# Reshaping a nanobody's interface with an acyl-CoA thioesterase

The surface this nanobody covers is built mainly from a β-strand and a nearby loop, where exposed backbone groups lie among small and branched side chains. It belongs to an acyl-CoA thioesterase from the PVC group of bacteria. All structures and binding effects described here are computed predictions, with no experimental measurement behind them.

Target sequence: MRVPDEVIDENGHVNNVAYVQWMQDVAIRHFRALGGEEALGESGATWVARAHRIEYLRPAFAGDALEIATWIADVGRVSSKRCYEFFRAGEEKPLARGETDWVLVDIASGRPKRIPENLHALFKRG

Starting nanobody: QVQLVESGGGLVQPGGSLRLSCVASGFTSDNYLSNWFRQAPGKEREFVAGVLTQGNRTYYADSVKGRFTVSRDDAKNTVYLQMNSLKPEDTGVYYCKRVDYETDEELWGQGTQVTVSS

Residues are numbered sequentially along each chain, not by an antibody scheme. At the outset, the nanobody's CDR2 lies along the target strand from Thr46 to Ala49, and CDR1 reaches that strand at Ala49. Parts of CDR1, CDR2, CDR3 and the framework surround the target loop that includes Ile107 to Gly110. Each design is made from, and compared with, the best one so far, called the template. Substitutions are always in the nanobody.

## The CDR loops around the target strand

The first design makes the substitution N31R in CDR1, where Asn31 hydrogen-bonds to the backbone of the target's Ala49. Predicted affinity falls. Arginine keeps that bond but adds no other, so its extra length and charge may be a burden with nothing to repay it.

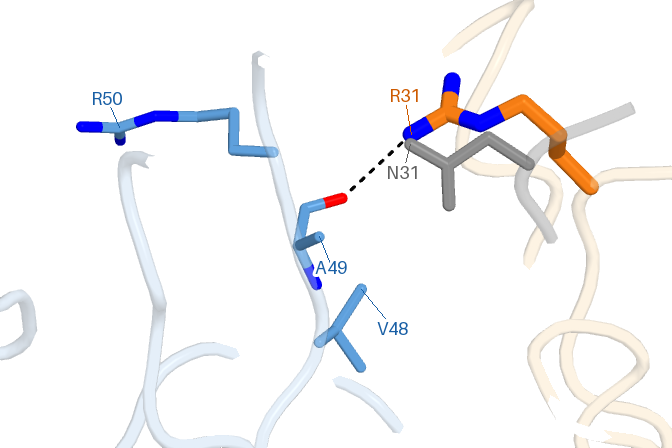
N31R beside target Val48, Ala49 and Arg50, with the old side chain in gray, the new one in orange and target residues in blue. These views use one predicted model apiece and draw its polar contacts as dashes; the text goes by what most predictions agree on, which may be fewer bonds.

T103D changes a CDR3 threonine that has no steady contact with the target. The predicted effect is strongly negative, and the nanobody can no longer be placed with confidence. The contacts do not explain this, although an added negative charge in an already acidic loop could disturb its shape.

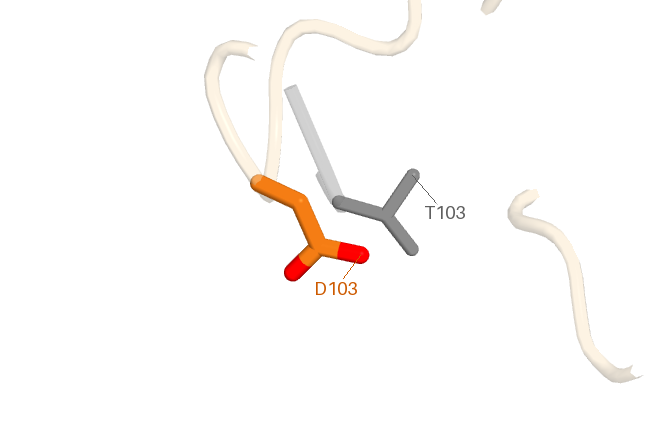
T103D, with no target residue close enough to be drawn.

Next, R57P in CDR2 is paired with E102D in CDR3. Arg57 hydrogen-bonds to the target's Thr46 and to the backbone of Trp47, while Glu102 has no lasting partner on the target. The modelled interface deteriorates sharply, leaving no reliable pose. Proline cannot donate hydrogen bonds and restricts the backbone, which makes it a plausible cause, but the two changes are not separated.

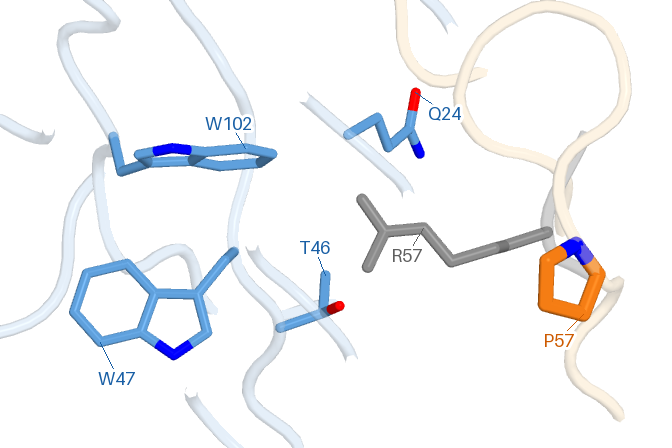
R57P laid onto the template's pose, near target Gln24, Thr46, Trp47 and Trp102.

T53S removes a methyl group from CDR2 at a position with no consistent target contact. Predicted affinity is essentially unchanged. Serine finds no partner either, and the neighbouring Gln54 stops resting against the target's Val48 at no evident cost. The template keeps threonine.

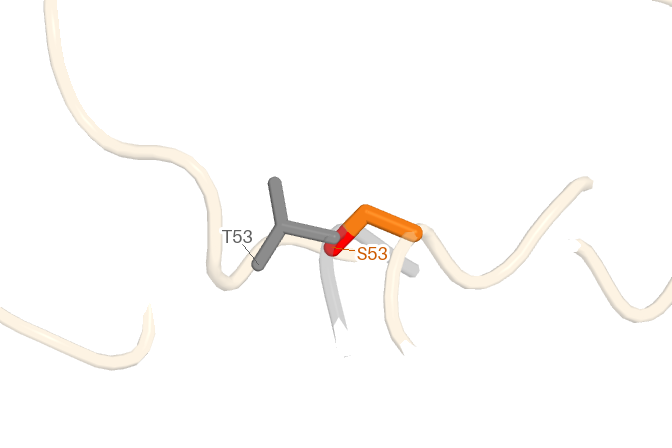
T53S, with no target residue within drawing range.

In CDR3, Glu106 forms a salt bridge with the target's Arg111, and E106D shortens it by one carbon. The predicted effect is severely negative, with no dependable binding position. Since the charge is preserved, reach may be the issue: a salt bridge needs its two ends at the right distance.

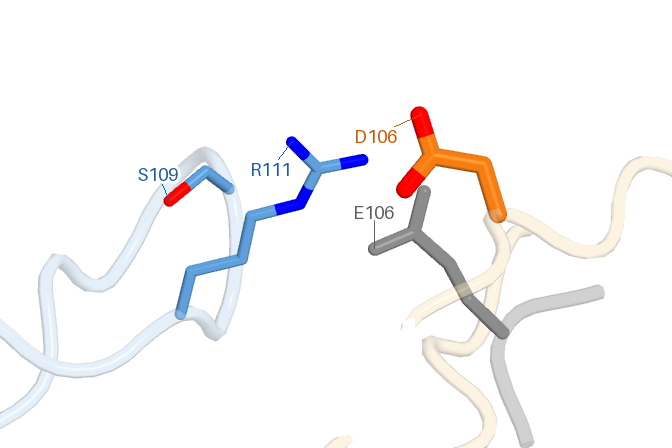
E106D superimposed on the template's pose, beside target Ser109 and Arg111.

## Contacts with the target's strand and loop

Tyr59 of CDR2 lies against the target's Thr46 and Ile107 and also hydrogen-bonds to Thr46. Y59F removes its hydroxyl group. The modelled interface improves, and this design becomes the template.

Phe59 keeps both packing contacts while giving up the hydrogen bond, and elsewhere the nanobody's Asn31 loses its bond to Ala49. The ring therefore seems to be the useful part of this residue. A hydroxyl must shed water to enter an interface, and the bond it makes there does not always cover that cost.

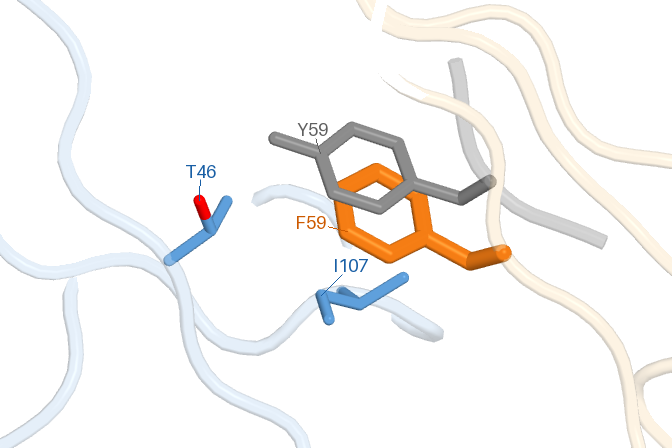
Y59F against target Thr46 and Ile107.

The following design combines N31W with K97Q. In the template, Asn31 only grazes the target's Ala49, and Lys97 of CDR3 hydrogen-bonds to the backbone of Ser109. Predicted affinity falls steeply, and the complex has no well-defined arrangement. Tryptophan may be too bulky for its place, and glutamine lacks lysine's reach and charge. Either could be responsible.

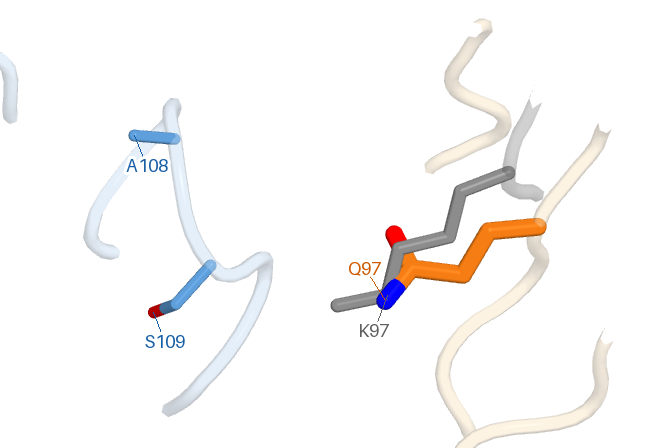
K97Q near target Ala108 and Ser109.

K97Q is then tried with Y101W. Besides the bond from Lys97 to Ser109, this involves Tyr101 of CDR3, which packs against the target's Val48 and hydrogen-bonds to the backbone of Gly110. Here too the predicted effect is strongly negative, and the pose is uncertain. The shared K97Q is a natural suspect, but it is never tested alone, and a larger ring at position 101 could be disruptive in itself.

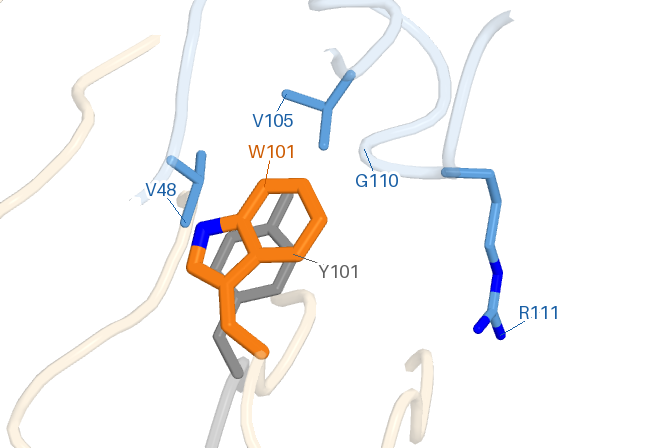
Y101W laid onto the template's pose, among target Val48, Val105, Gly110 and Arg111.

## CDR2 and the surface facing it

G55F puts an aromatic ring on a CDR2 glycine that makes no steady contact with the target. The predicted effect is neutral, so the template stays as it is. Phe55 reaches the target's Gln24 and Ile28 in a helix and Trp102 in a strand. However, the nanobody's Arg57 loses its bond to the Trp47 backbone, and its Asp104 loses a salt bridge with the target's Arg50. The gains and losses may simply cancel.

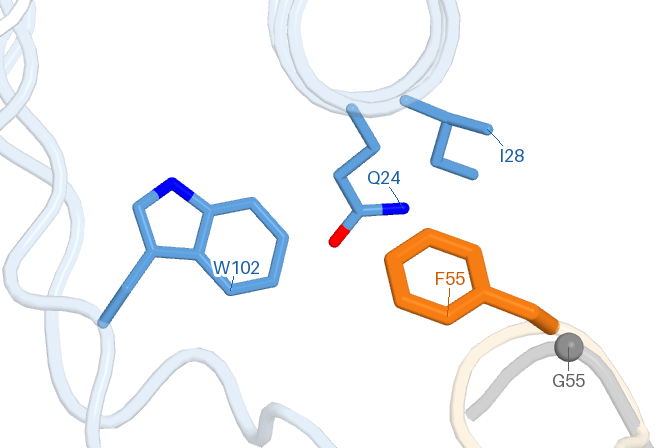
G55F facing target Gln24, Ile28 and Trp102.

Another design joins G55F to R57K, changing both the contact-free glycine and the arginine that bonds to the target's Thr46 and Trp47. Predicted affinity again holds about level. Phe55 finds the same three partners, while Lys57 only brushes Thr46. With the ring present and the nanobody in this pose, arginine's hydrogen bonds appear to add little.

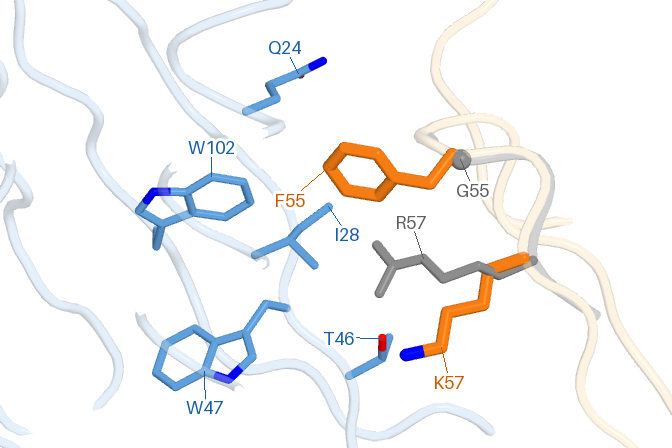
G55F and R57K near target Gln24, Ile28, Thr46, Trp47 and Trp102.

F59R replaces the ring that rests on the target's Thr46 and Ile107 with a long, charged side chain. The modelled interface deteriorates greatly, and no convincing pose remains. Arginine is costly to strip of water and is probably a poor match for the hydrocarbon surface of Ile107.

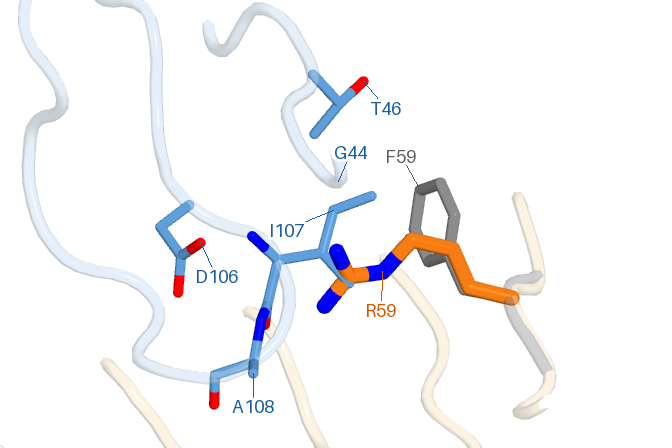
F59R overlaid on the template's pose, near target Gly44, Thr46, Asp106, Ile107 and Ala108.

L52G is now combined with G55F. Leu52 packs against the target's Val48, and Gly55 has no regular partner. Predicted affinity rises, and the design becomes the template, carrying both substitutions along with Y59F.

The nanobody shifts on the target. The backbone of Gly52 hydrogen-bonds to the target's Thr46, and Phe55 settles among Ile28, Phe31, Trp47 and Trp102, a strongly hydrophobic group. The nanobody's Thr53 gains a bond to the Trp47 backbone, while its Asn31 bonds to and packs against Ala49. In exchange, packing is lost between its Phe37 and the target's Ala108, its Phe47 and Ile107, and its Gln54 and Val48.

G55F without L52G makes no appreciable difference, so removing leucine matters in this setting. A likely reading is that glycine lets CDR2 approach the strand more closely and seat the ring better. Whether L52G would help without Phe55 is untested.

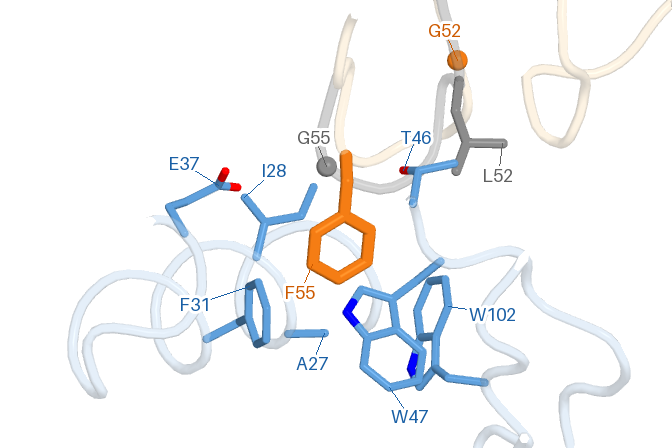
L52G and G55F, with the old binder laid onto the new pose, near target Ala27, Ile28, Phe31, Glu37, Thr46, Trp47 and Trp102.

G52L and F59Y restore two starting residues while keeping Phe55. In the template, Gly52 makes its backbone bond to the target's Thr46, and Phe59 lies against Gly44 and Ile107. The predicted effect is negative by a wide margin.

The pose moves again. Leu52 returns to Val48, Tyr59 regains its hydrogen bond to Thr46, and Gln54 resumes its contacts with Val48 and Ala49. Meanwhile, the nanobody's Thr53 lets go of Trp47 and Val48, and Asn31 no longer packs against Ala49. This suggests that Phe55 pays off only with suitable neighbours, though the loss cannot be divided between the two reversions.

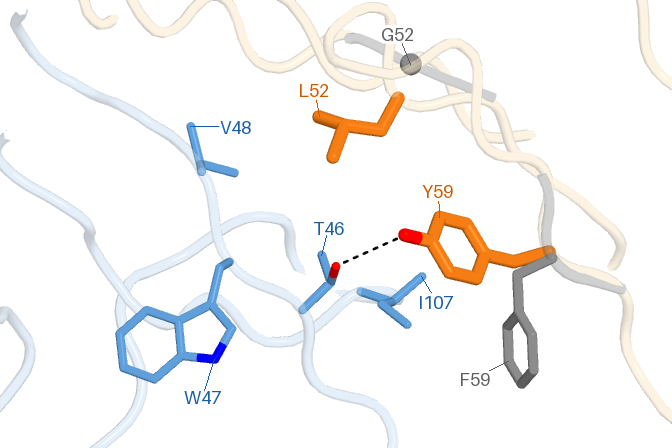
G52L and F59Y, with the old binder laid onto the new pose, beside target Thr46, Trp47, Val48 and Ile107.

The next pair is R57P and F59S. In the current pose, Arg57 forms a salt bridge with the target's Glu37, packs against Leu40 and Thr46, and hydrogen-bonds to the backbones of Gly41 and Ala45. Phe59 covers Gly44 and Ile107. Predicted affinity drops sharply.

Pro57 touches Thr46 and Ile107, Ser59 touches only Ile107, and the backbone of the nanobody's Thr53 gains a bond to Thr46. These contacts apparently cannot replace a charged network and an aromatic ring lost together.

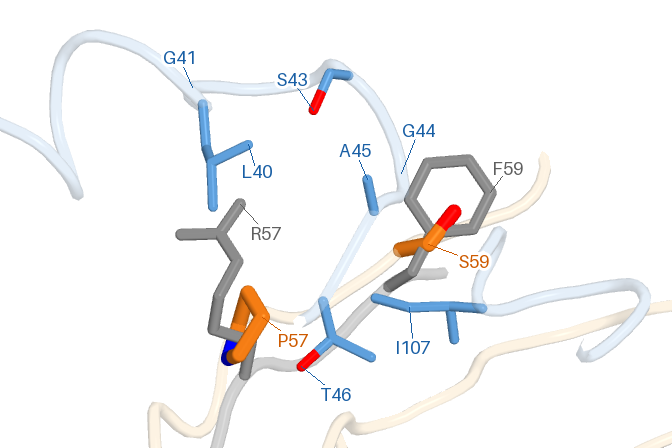
R57P and F59S near target Leu40, Gly41, Ser43, Gly44, Ala45, Thr46 and Ile107.

## Around the target's Ile107 and Ala49

L33E introduces a carboxylate in CDR1 where leucine packs against the target's Ile107. The modelled interface deteriorates severely, and the nanobody's position becomes unreliable. The probable reason is that a hydrophobic contact gives way to a charge that the isoleucine cannot compensate.

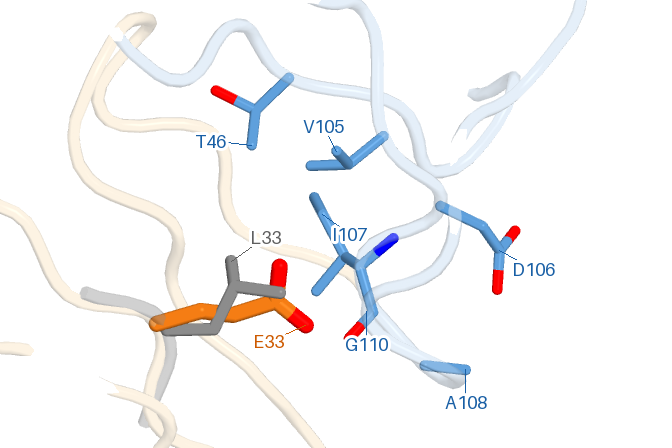
L33E placed on the template's pose, near target Thr46, Val105, Asp106, Ile107, Ala108 and Gly110.

G50N and F59L alter two CDR2 residues near the same isoleucine. Gly50 makes only slight contact with it, while Phe59 lies against both it and the target's Gly44. Predicted affinity falls a long way, with no trustworthy pose. Asparagine may crowd a tight space, and leucine may not reproduce the ring's flat surface, but their separate effects are unknown.

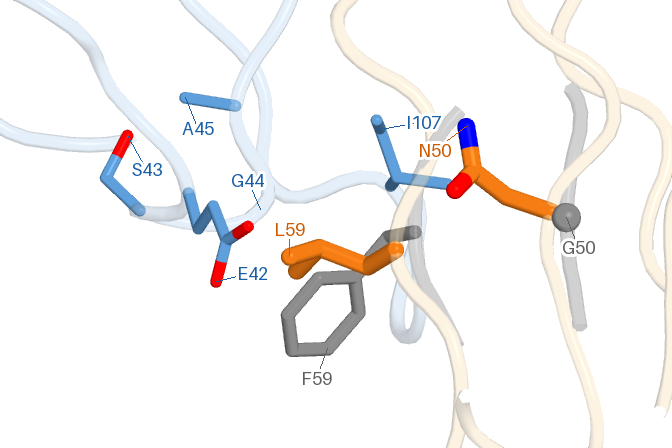
G50N and F59L laid onto the template's pose, near target Glu42, Ser43, Gly44, Ala45 and Ile107.

N31Y replaces the CDR1 asparagine that packs against the target's Ala49 and bonds to its backbone. The predicted effect is negative. Tyr31 packs against Ala49 and the target's His52 and hydrogen-bonds to the histidine, while the nanobody's Leu33 and Tyr101 gain contact with Val105.

However, the bond to the Ala49 backbone disappears. So do the nanobody's Asn35 bond to Ala108 and its Thr53 contacts with Trp47 and Val48. As with arginine, and possibly tryptophan, a larger residue here seems harder to accommodate than asparagine.

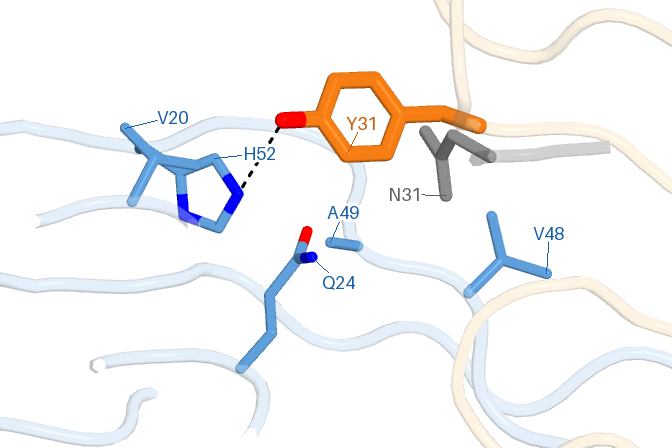
N31Y near target Val20, Gln24, Val48, Ala49 and His52.

## The interface as a whole

The best design carries L52G, G55F and Y59F, all in CDR2. Its predicted affinity is far above that of the starting nanobody, and its interface is modelled with confidence.

Final nanobody: QVQLVESGGGLVQPGGSLRLSCVASGFTSDNYLSNWFRQAPGKEREFVAGVGTQFNRTFYADSVKGRFTVSRDDAKNTVYLQMNSLKPEDTGVYYCKRVDYETDEELWGQGTQVTVSS

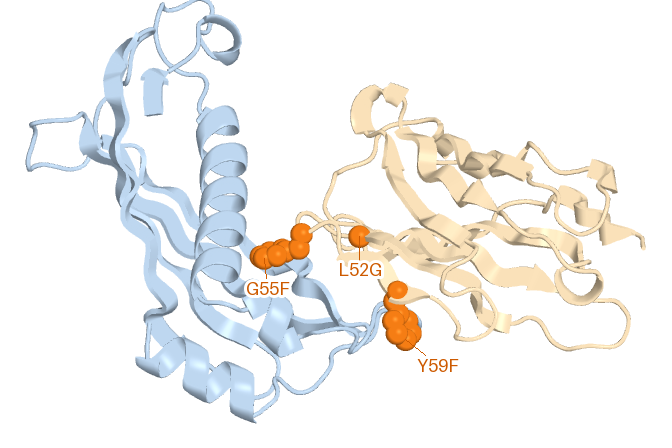
The final complex, with the target in pale blue, the nanobody in pale orange and side chains that differ from the start as orange spheres.

The predictions favor a nanobody whose CDR2 lies close along the target's Thr46 to Val48. Glycine at position 52 and threonine at 53 supply hydrogen bonds there, while phenylalanine at 55 sits among Ile28, Phe31, Trp47 and Trp102. Gly52 and Phe55 are best kept together. In this pose, Arg57 suits the target's Glu37 and nearby backbone groups.

Around the target's Ile107, the models prefer nonpolar side chains, with leucine at 33 and phenylalanine at 59. Compact amides suit the exposed target backbone, with Asn31 at Ala49 and Asn35 at Ile107 and Ala108, while Tyr101 bridges Val48 and Gly110. The nanobody's Asp30 and Gln54 bond to the target's Gln24, and its Lys65 pairs with Glu42, though these positions are not varied.

The predictions argue against charges beside Ile107, larger residues at 31 and, from paired substitutions only, proline at 57. They also favor leaving CDR3 as it is, since every design that alters it fares much worse in the models, even when the change is small or involves no steady target contact.